Interviewer: The starting design is a nanobody against a bacterial YdhG-like domain-containing protein.

Nanobody: EVQLVESGGGLVQPGGSLTLSCAASGFTGSIPLYAWYRQAPGKKRELVAFITSGGKTEYMDSVKGRFTISRDNAKNSVYLQMNSLRAEDTAVYYCAALLARLFPFSWGQGTLVTVSS

Target: MGKIKNPQVAKVFNNYPSHLRQKLMLLRQLVLDVASEHKISDTLEETLKWGEPSYLTKTGSTVRIDWKSSAPEQYAMYFHCQTRLLDTFKELYSDKLKFEGNRAIIFHQDDEIPIDEVKHCILLSLTYHDRKHLTMLGI

Computed backbone of the complex, before any changes:
């Protein structure tokens, strides 16, 4: 189930440089995999927010992904800055993941994505409102 | 395969102390979080304490000030220093480790702590 059904989102992916498109498609696939594995696919919406591919669930905080021409060799996954998400990610995964401020995980195009760590971060975001009052988001 | 081996349990009098140890093996990299859980007879397993790779610690209210969790990353080990033990601390204590691949936790076999006069 890798096809993009929202044509506006599909257009954004098609406009990324081809080498970054493959990386961003991998991040997209990780979002879909997490939603399937945790049985929340029925509430998962793929759309654009601020022109960026965005992933929303009934009980979660929005995950966004993008590439920006101002930093052409990197791409990112974005999380809402007013959540406890990045603080939790930094406490767990600062030896595996790179962060920008309190809103982004940063990936370099030449680096391997730490798949398991990123999937865990996606899960915490997609189920955030069920977790937001728990110590360490209920890990 | 990740393995967690607890040790240090035993019989102790009220007011006494014990140190629990847990050695982790079979993984690469660092463990993002270790936890100690306990399960008293007829009760559900409950979180006692955790420690993150960044050094953040948290304790259940009934053990604050009496128990101290620590970790030694060079030895891949986590410890629980239990002081001022009470009868209600009697339980099987389990070491748990979070690895993202193995979410939610990898578990040890448990070590029995009995607090009794």

How does it sit?

Designer: All three CDR loops take part, and I number residues sequentially along each chain. In CDR1, S30 hydrogen-bonds to target D95, P32 rests on target L92 and Y93, and L33 on L92 and I139. In CDR2, F50 covers target T135 and M136, while T52 and K56 meet target E91. In CDR3, L98 lies against target H120 and I139, A100 against Y93, D116 and E117, R101 against D116, F103 against H120 and L123, and F105 against I139. The structures are predictions, and every effect comes from a computed interface score rather than a measurement.

Interviewer: What does a round with P32->N/G54->R/K56->S do to the nanobody?

Designer: Computed binding drops sharply. P32 sat on target L92 and Y93, K56 leaned on E91 and G54 grazed it, but the variant has no reliable placement. The loss cannot be assigned to any one mutation.

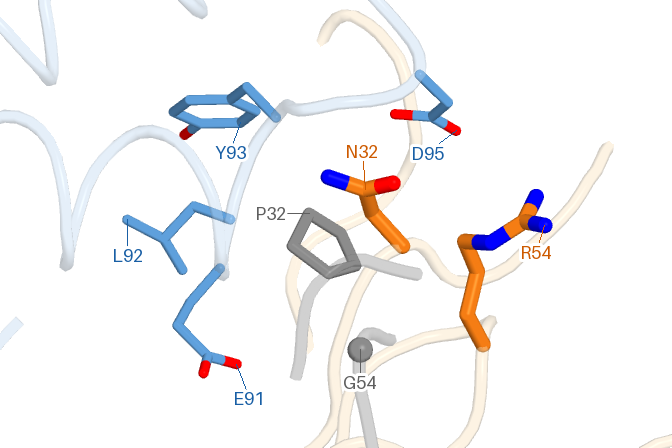
P32->N and G54->R near target E91, L92, Y93 and D95, with old side chains gray, new ones orange and target residues blue. Only one of the repeated predictions is pictured each time, with dashes for its possible hydrogen bonds; the description keeps to bonds found in a majority of the models.

Interviewer: And P104->G, in CDR3?

Designer: It is predicted to bind far better, and becomes the template, the design that further mutations build on. The proline had no steady target contact, and glycine only brushes target I139. Neighboring F103, however, now also reaches target H38 and K119. Removing proline's backbone constraint probably lets the loop seat that aromatic ring more fully.

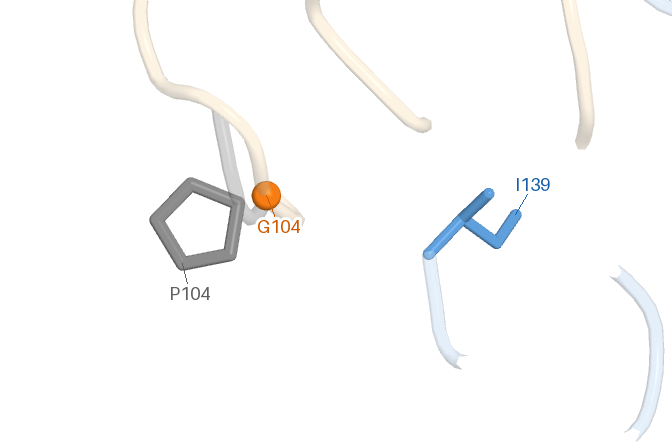
P104->G beside target I139.

Interviewer: What about T52->Y, in CDR2?

Designer: That is predicted to weaken binding. Threonine hydrogen-bonds to target E91. Tyrosine lies against E91 and L92 without that bond, and binder L33 loses touch with target I139, so the larger ring may disturb the surrounding fit.

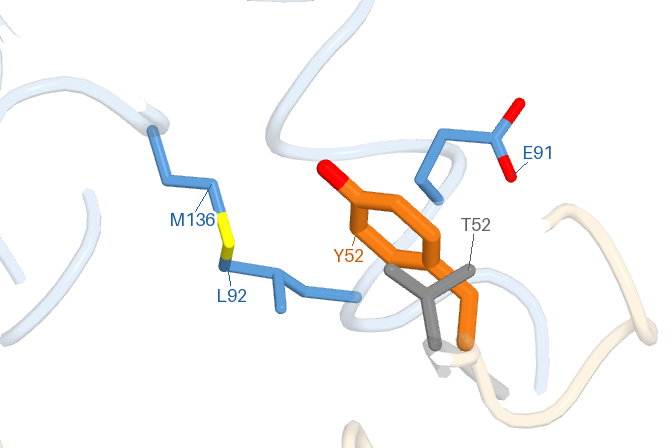
T52->Y with target E91, L92 and M136.

Interviewer: How does F103->N fare?

Designer: It is inferior by the score. Asparagine hydrogen-bonds to target H38 and still meets H120 and L123, but gives up K119. A small polar group apparently cannot replace a broad ring spread over these helical residues, even with an added bond.

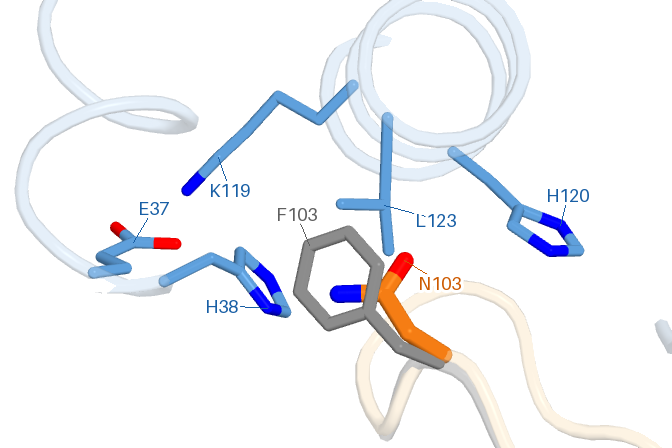
F103->N among target H38, K119, H120 and L123.

Interviewer: And A100->S?

Designer: It is predicted to be strongly deleterious. Alanine nestles against target Y93, D116 and E117, whereas serine hydrogen-bonds to Y93, keeps D116 and loses E117. That modest change hardly explains so large a drop, though burying a hydroxyl in a tight space may be costly.

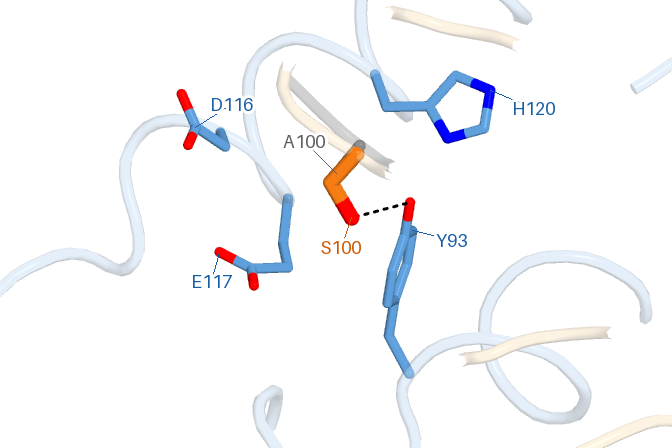
A100->S beside target Y93, D116 and E117.

Interviewer: What happens with P32->W/F50->H/F103->E?

Designer: Predicted binding is much worse, and no dependable pose emerges. The mutations alter nonpolar contacts in every loop: P32 on target L92 and Y93, F50 on T135 and M136, and F103 on the patch around H120. Their separate costs are unknown.

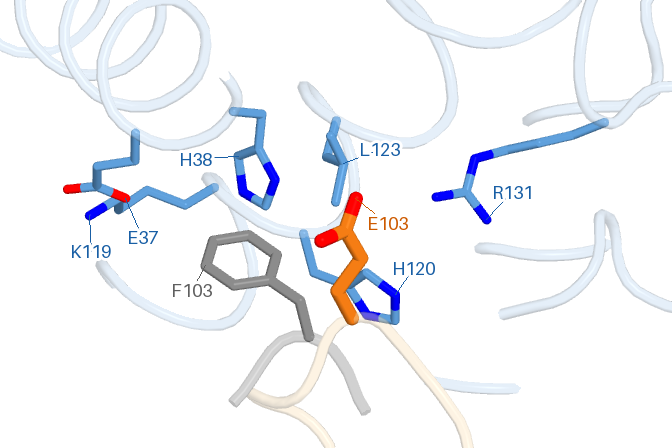
F103->E with target E37, H38, K119, H120 and L123.

Interviewer: How about G55->D/L98->E/A100->S?

Designer: Computed binding falls steeply, leaving the pose uncertain. G55 had no steady contact, while L98 lay on target L92, H120 and I139, a largely nonpolar setting that may disfavor a charge. A100->S was already very costly alone, so this round cannot show what the acidic residues add.

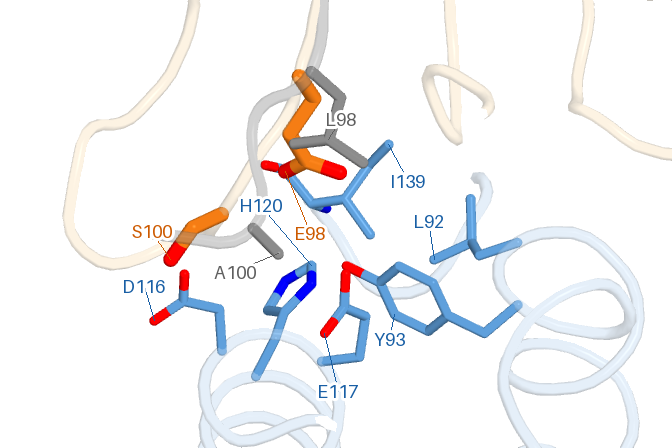
L98->E and A100->S laid onto the template's pose, near target L92, Y93, D116, H120 and I139.

Interviewer: And S30->R/S53->T/L98->Y?

Designer: The combination is predicted to be beneficial, and joins P104->G in the template. Y98 gives up leucine's contact with target L92, keeps H120 and I139, and adds a hydrogen bond to H120. R30 trades serine's hydrogen bond for packing against target D95, where opposite charges may help. T53 keeps a bond to the backbone of target L92 but loses the one to E91. Tyrosine's mix of ring and hydroxyl plausibly suits its site, though no mutation is isolated here.

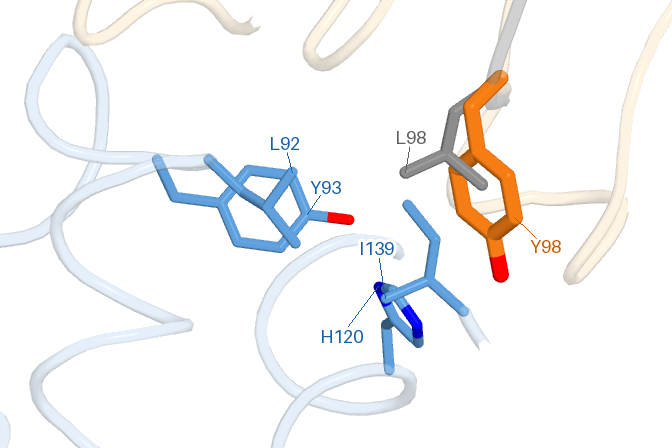
L98->Y among target L92, Y93, H120 and I139.

Interviewer: What does G29->E/P32->L/F103->L do to that template?

Designer: It is predicted to bind worse, and in a different pose. Binder position 29 loses its faint touch on target K96, position 32 leaves L92 and Y93 for D116, and position 103 no longer reaches L123. The proline may help locate CDR1, but the shift could stem from any of these mutations.

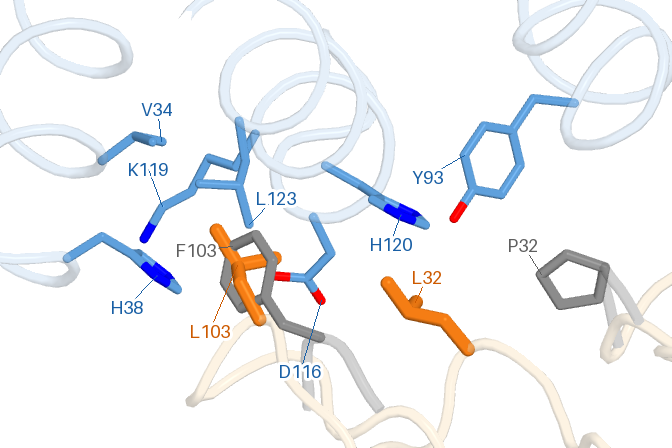
F103->L and P32->L with target H38, Y93, D116, K119, H120 and L123.

Interviewer: What about P32->I/Y98->T/A100->Y?

Designer: By the score it is far inferior, with no trustworthy placement. It removes the tyrosine bonded to target H120 and enlarges both binder residues that sat against target Y93. Crowding there is a reasonable guess.

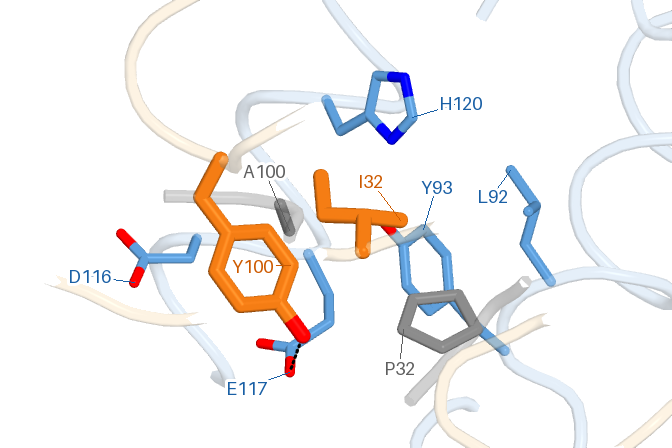
A100->Y and P32->I near target L92, Y93, D116 and E117.

Interviewer: And F103->T?

Designer: Computed binding goes down. Threonine holds on to target L123 but lets go of H38, K119 and H120, presumably being too short to span them. A new hydrogen bond from binder T52 to the backbone of target E91 does not compensate.

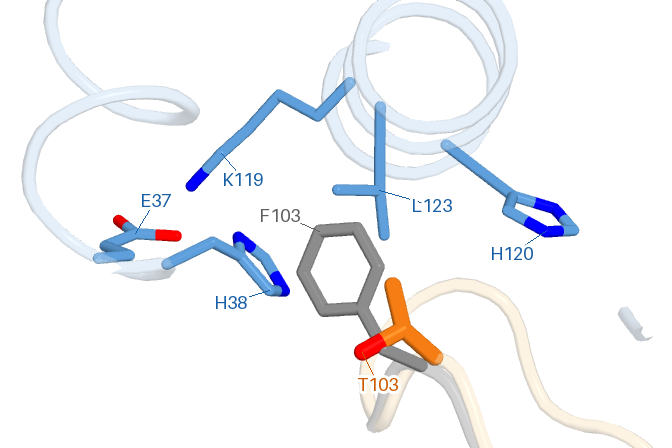
F103->T beside target H38, K119, H120 and L123.

Interviewer: How does T52->Y/T53->K/F103->L come out?

Designer: It is predicted to weaken binding greatly, and its contacts cannot be read with confidence. The threonines supplied hydrogen bonds to target E91 and the L92 backbone, while F103 covered the patch around H120. Disturbing both areas together may leave too little to hold the pose.

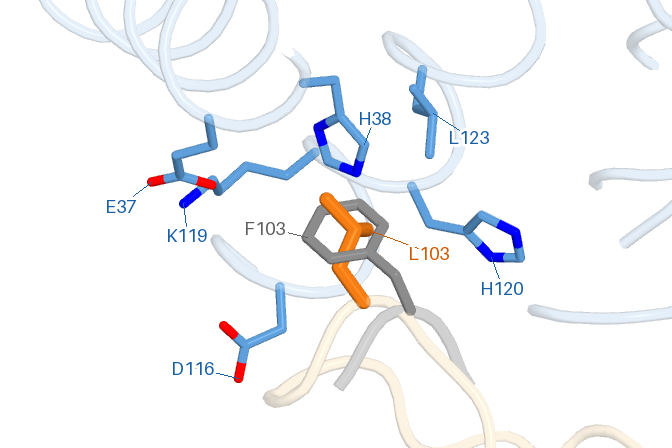
F103->L with target H38, K119, H120 and L123.

Interviewer: What of P32->A/T52->V/Y98->D?

Designer: That round is predicted to be highly deleterious, and no clear pose forms. Alanine offers target L92 and Y93 less surface, valine lacks the hydroxyl that bonded to E91, and aspartate puts a charge where a ring lay on H120 and I139. Each could contribute.

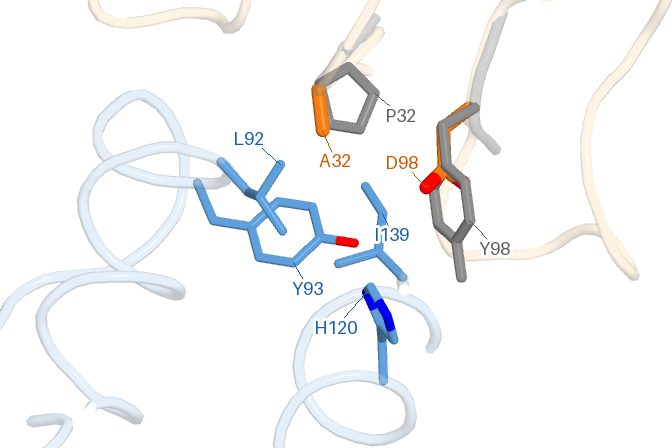
Y98->D and P32->A laid onto the template's pose, near target L92, Y93, H120 and I139.

Interviewer: And R30->I/K56->M/R101->N?

Designer: Computed binding goes far down, and the placement becomes unreliable. Each mutation removes a positive charge beside an acidic target residue: R30 by D95, K56 by E91 and R101 by D116. That suggests charge complementarity matters, without showing which pair matters most.

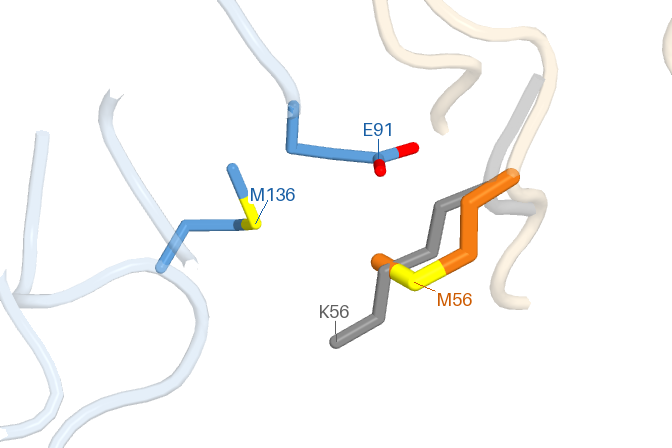
K56->M laid onto the template's pose, beside target E91 and M136.

Interviewer: What does A100->F do?

Designer: It is predicted to bind much worse. The ring lies on target K119, H120 and L123, away from alanine's site at Y93, D116 and E117. Binder F103 loses target K119, R101 loses D116 and R30 loses D95, although T53 picks up D95 and T52 bonds to the E91 backbone. Phenylalanine seems too large for the niche and intrudes on the surface F103 uses.

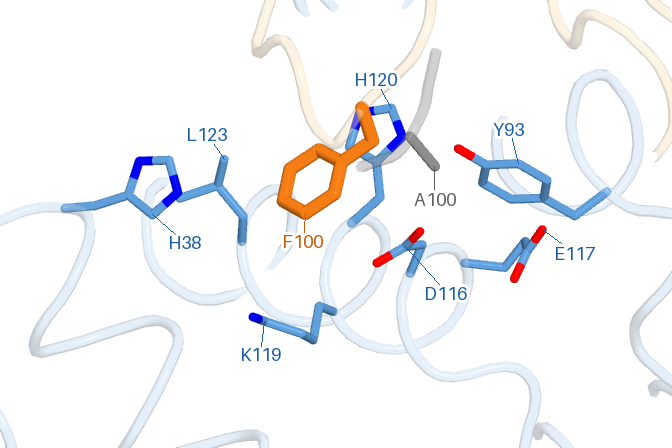
A100->F among target Y93, D116, E117, K119, H120 and L123.

Interviewer: How about L33->A, in CDR1?

Designer: The mutation is predicted to be deleterious. Leucine bridges target L92 and I139, and alanine only skims them, so the likely cost is lost hydrophobic packing.

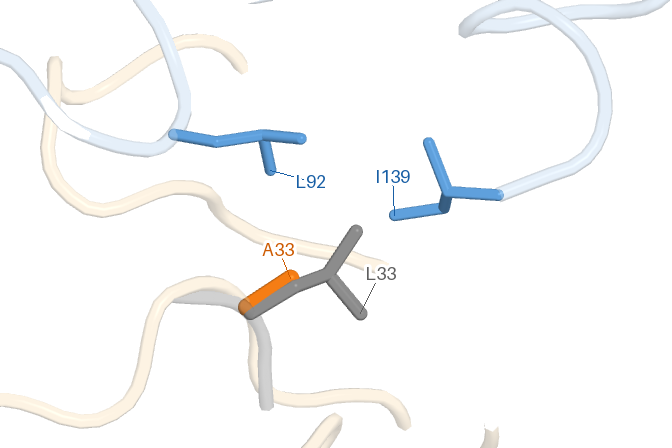
L33->A with target L92 and I139.

Interviewer: Which design ranks highest overall?

Designer: The one carrying S30->R/S53->T/L98->Y/P104->G. It is predicted to bind far better than the start, and its interface is modelled with confidence.

Its sequence: EVQLVESGGGLVQPGGSLTLSCAASGFTGRIPLYAWYRQAPGKKRELVAFITTGGKTEYMDSVKGRFTISRDNAKNSVYLQMNSLRAEDTAVYYCAAYLARLFGFSWGQGTLVTVSS

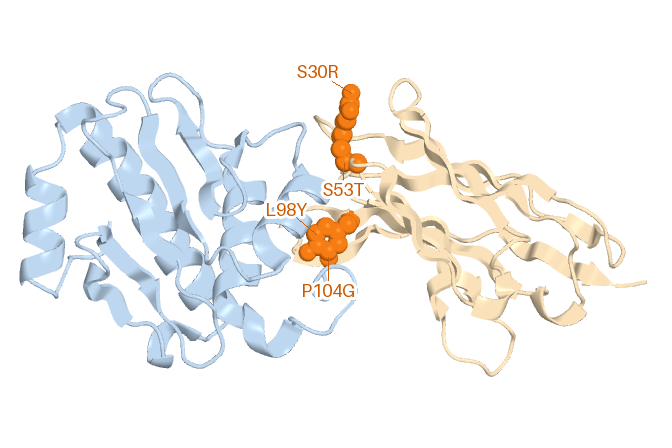
The whole final complex, with the target pale blue, the binder pale orange and side chains that differ from the start as orange spheres.

Interviewer: So what does this target want from a binder?

Designer: The predictions most clearly favor a close-fitting CDR3: phenylalanine at 103 across target H38, K119, H120 and L123, glycine rather than proline at 104, and a small, nonpolar alanine at 100 against target Y93, D116 and E117. They also favor leucine at 33 to bridge target L92 and I139, and threonine at 52 to hydrogen-bond to target E91.

Other preferences rest on combined mutations and are less certain. They include tyrosine at 98 bonded to target H120, proline at 32 on L92 and Y93, phenylalanine at 50 on T135 and M136, and a small hydroxyl side chain at 53 near the L92 backbone. Positive residues at 30, 56 and 101 appear to suit the target's acidic D95, E91 and D116.

The predictions argue against removing those charges together, shrinking 33 or 103, and adding bulk at 52 or 100. They also disfavor trading nonpolar fit for a hydrogen bond at 100 or 103, where serine and asparagine each gain a bond and still lower computed binding.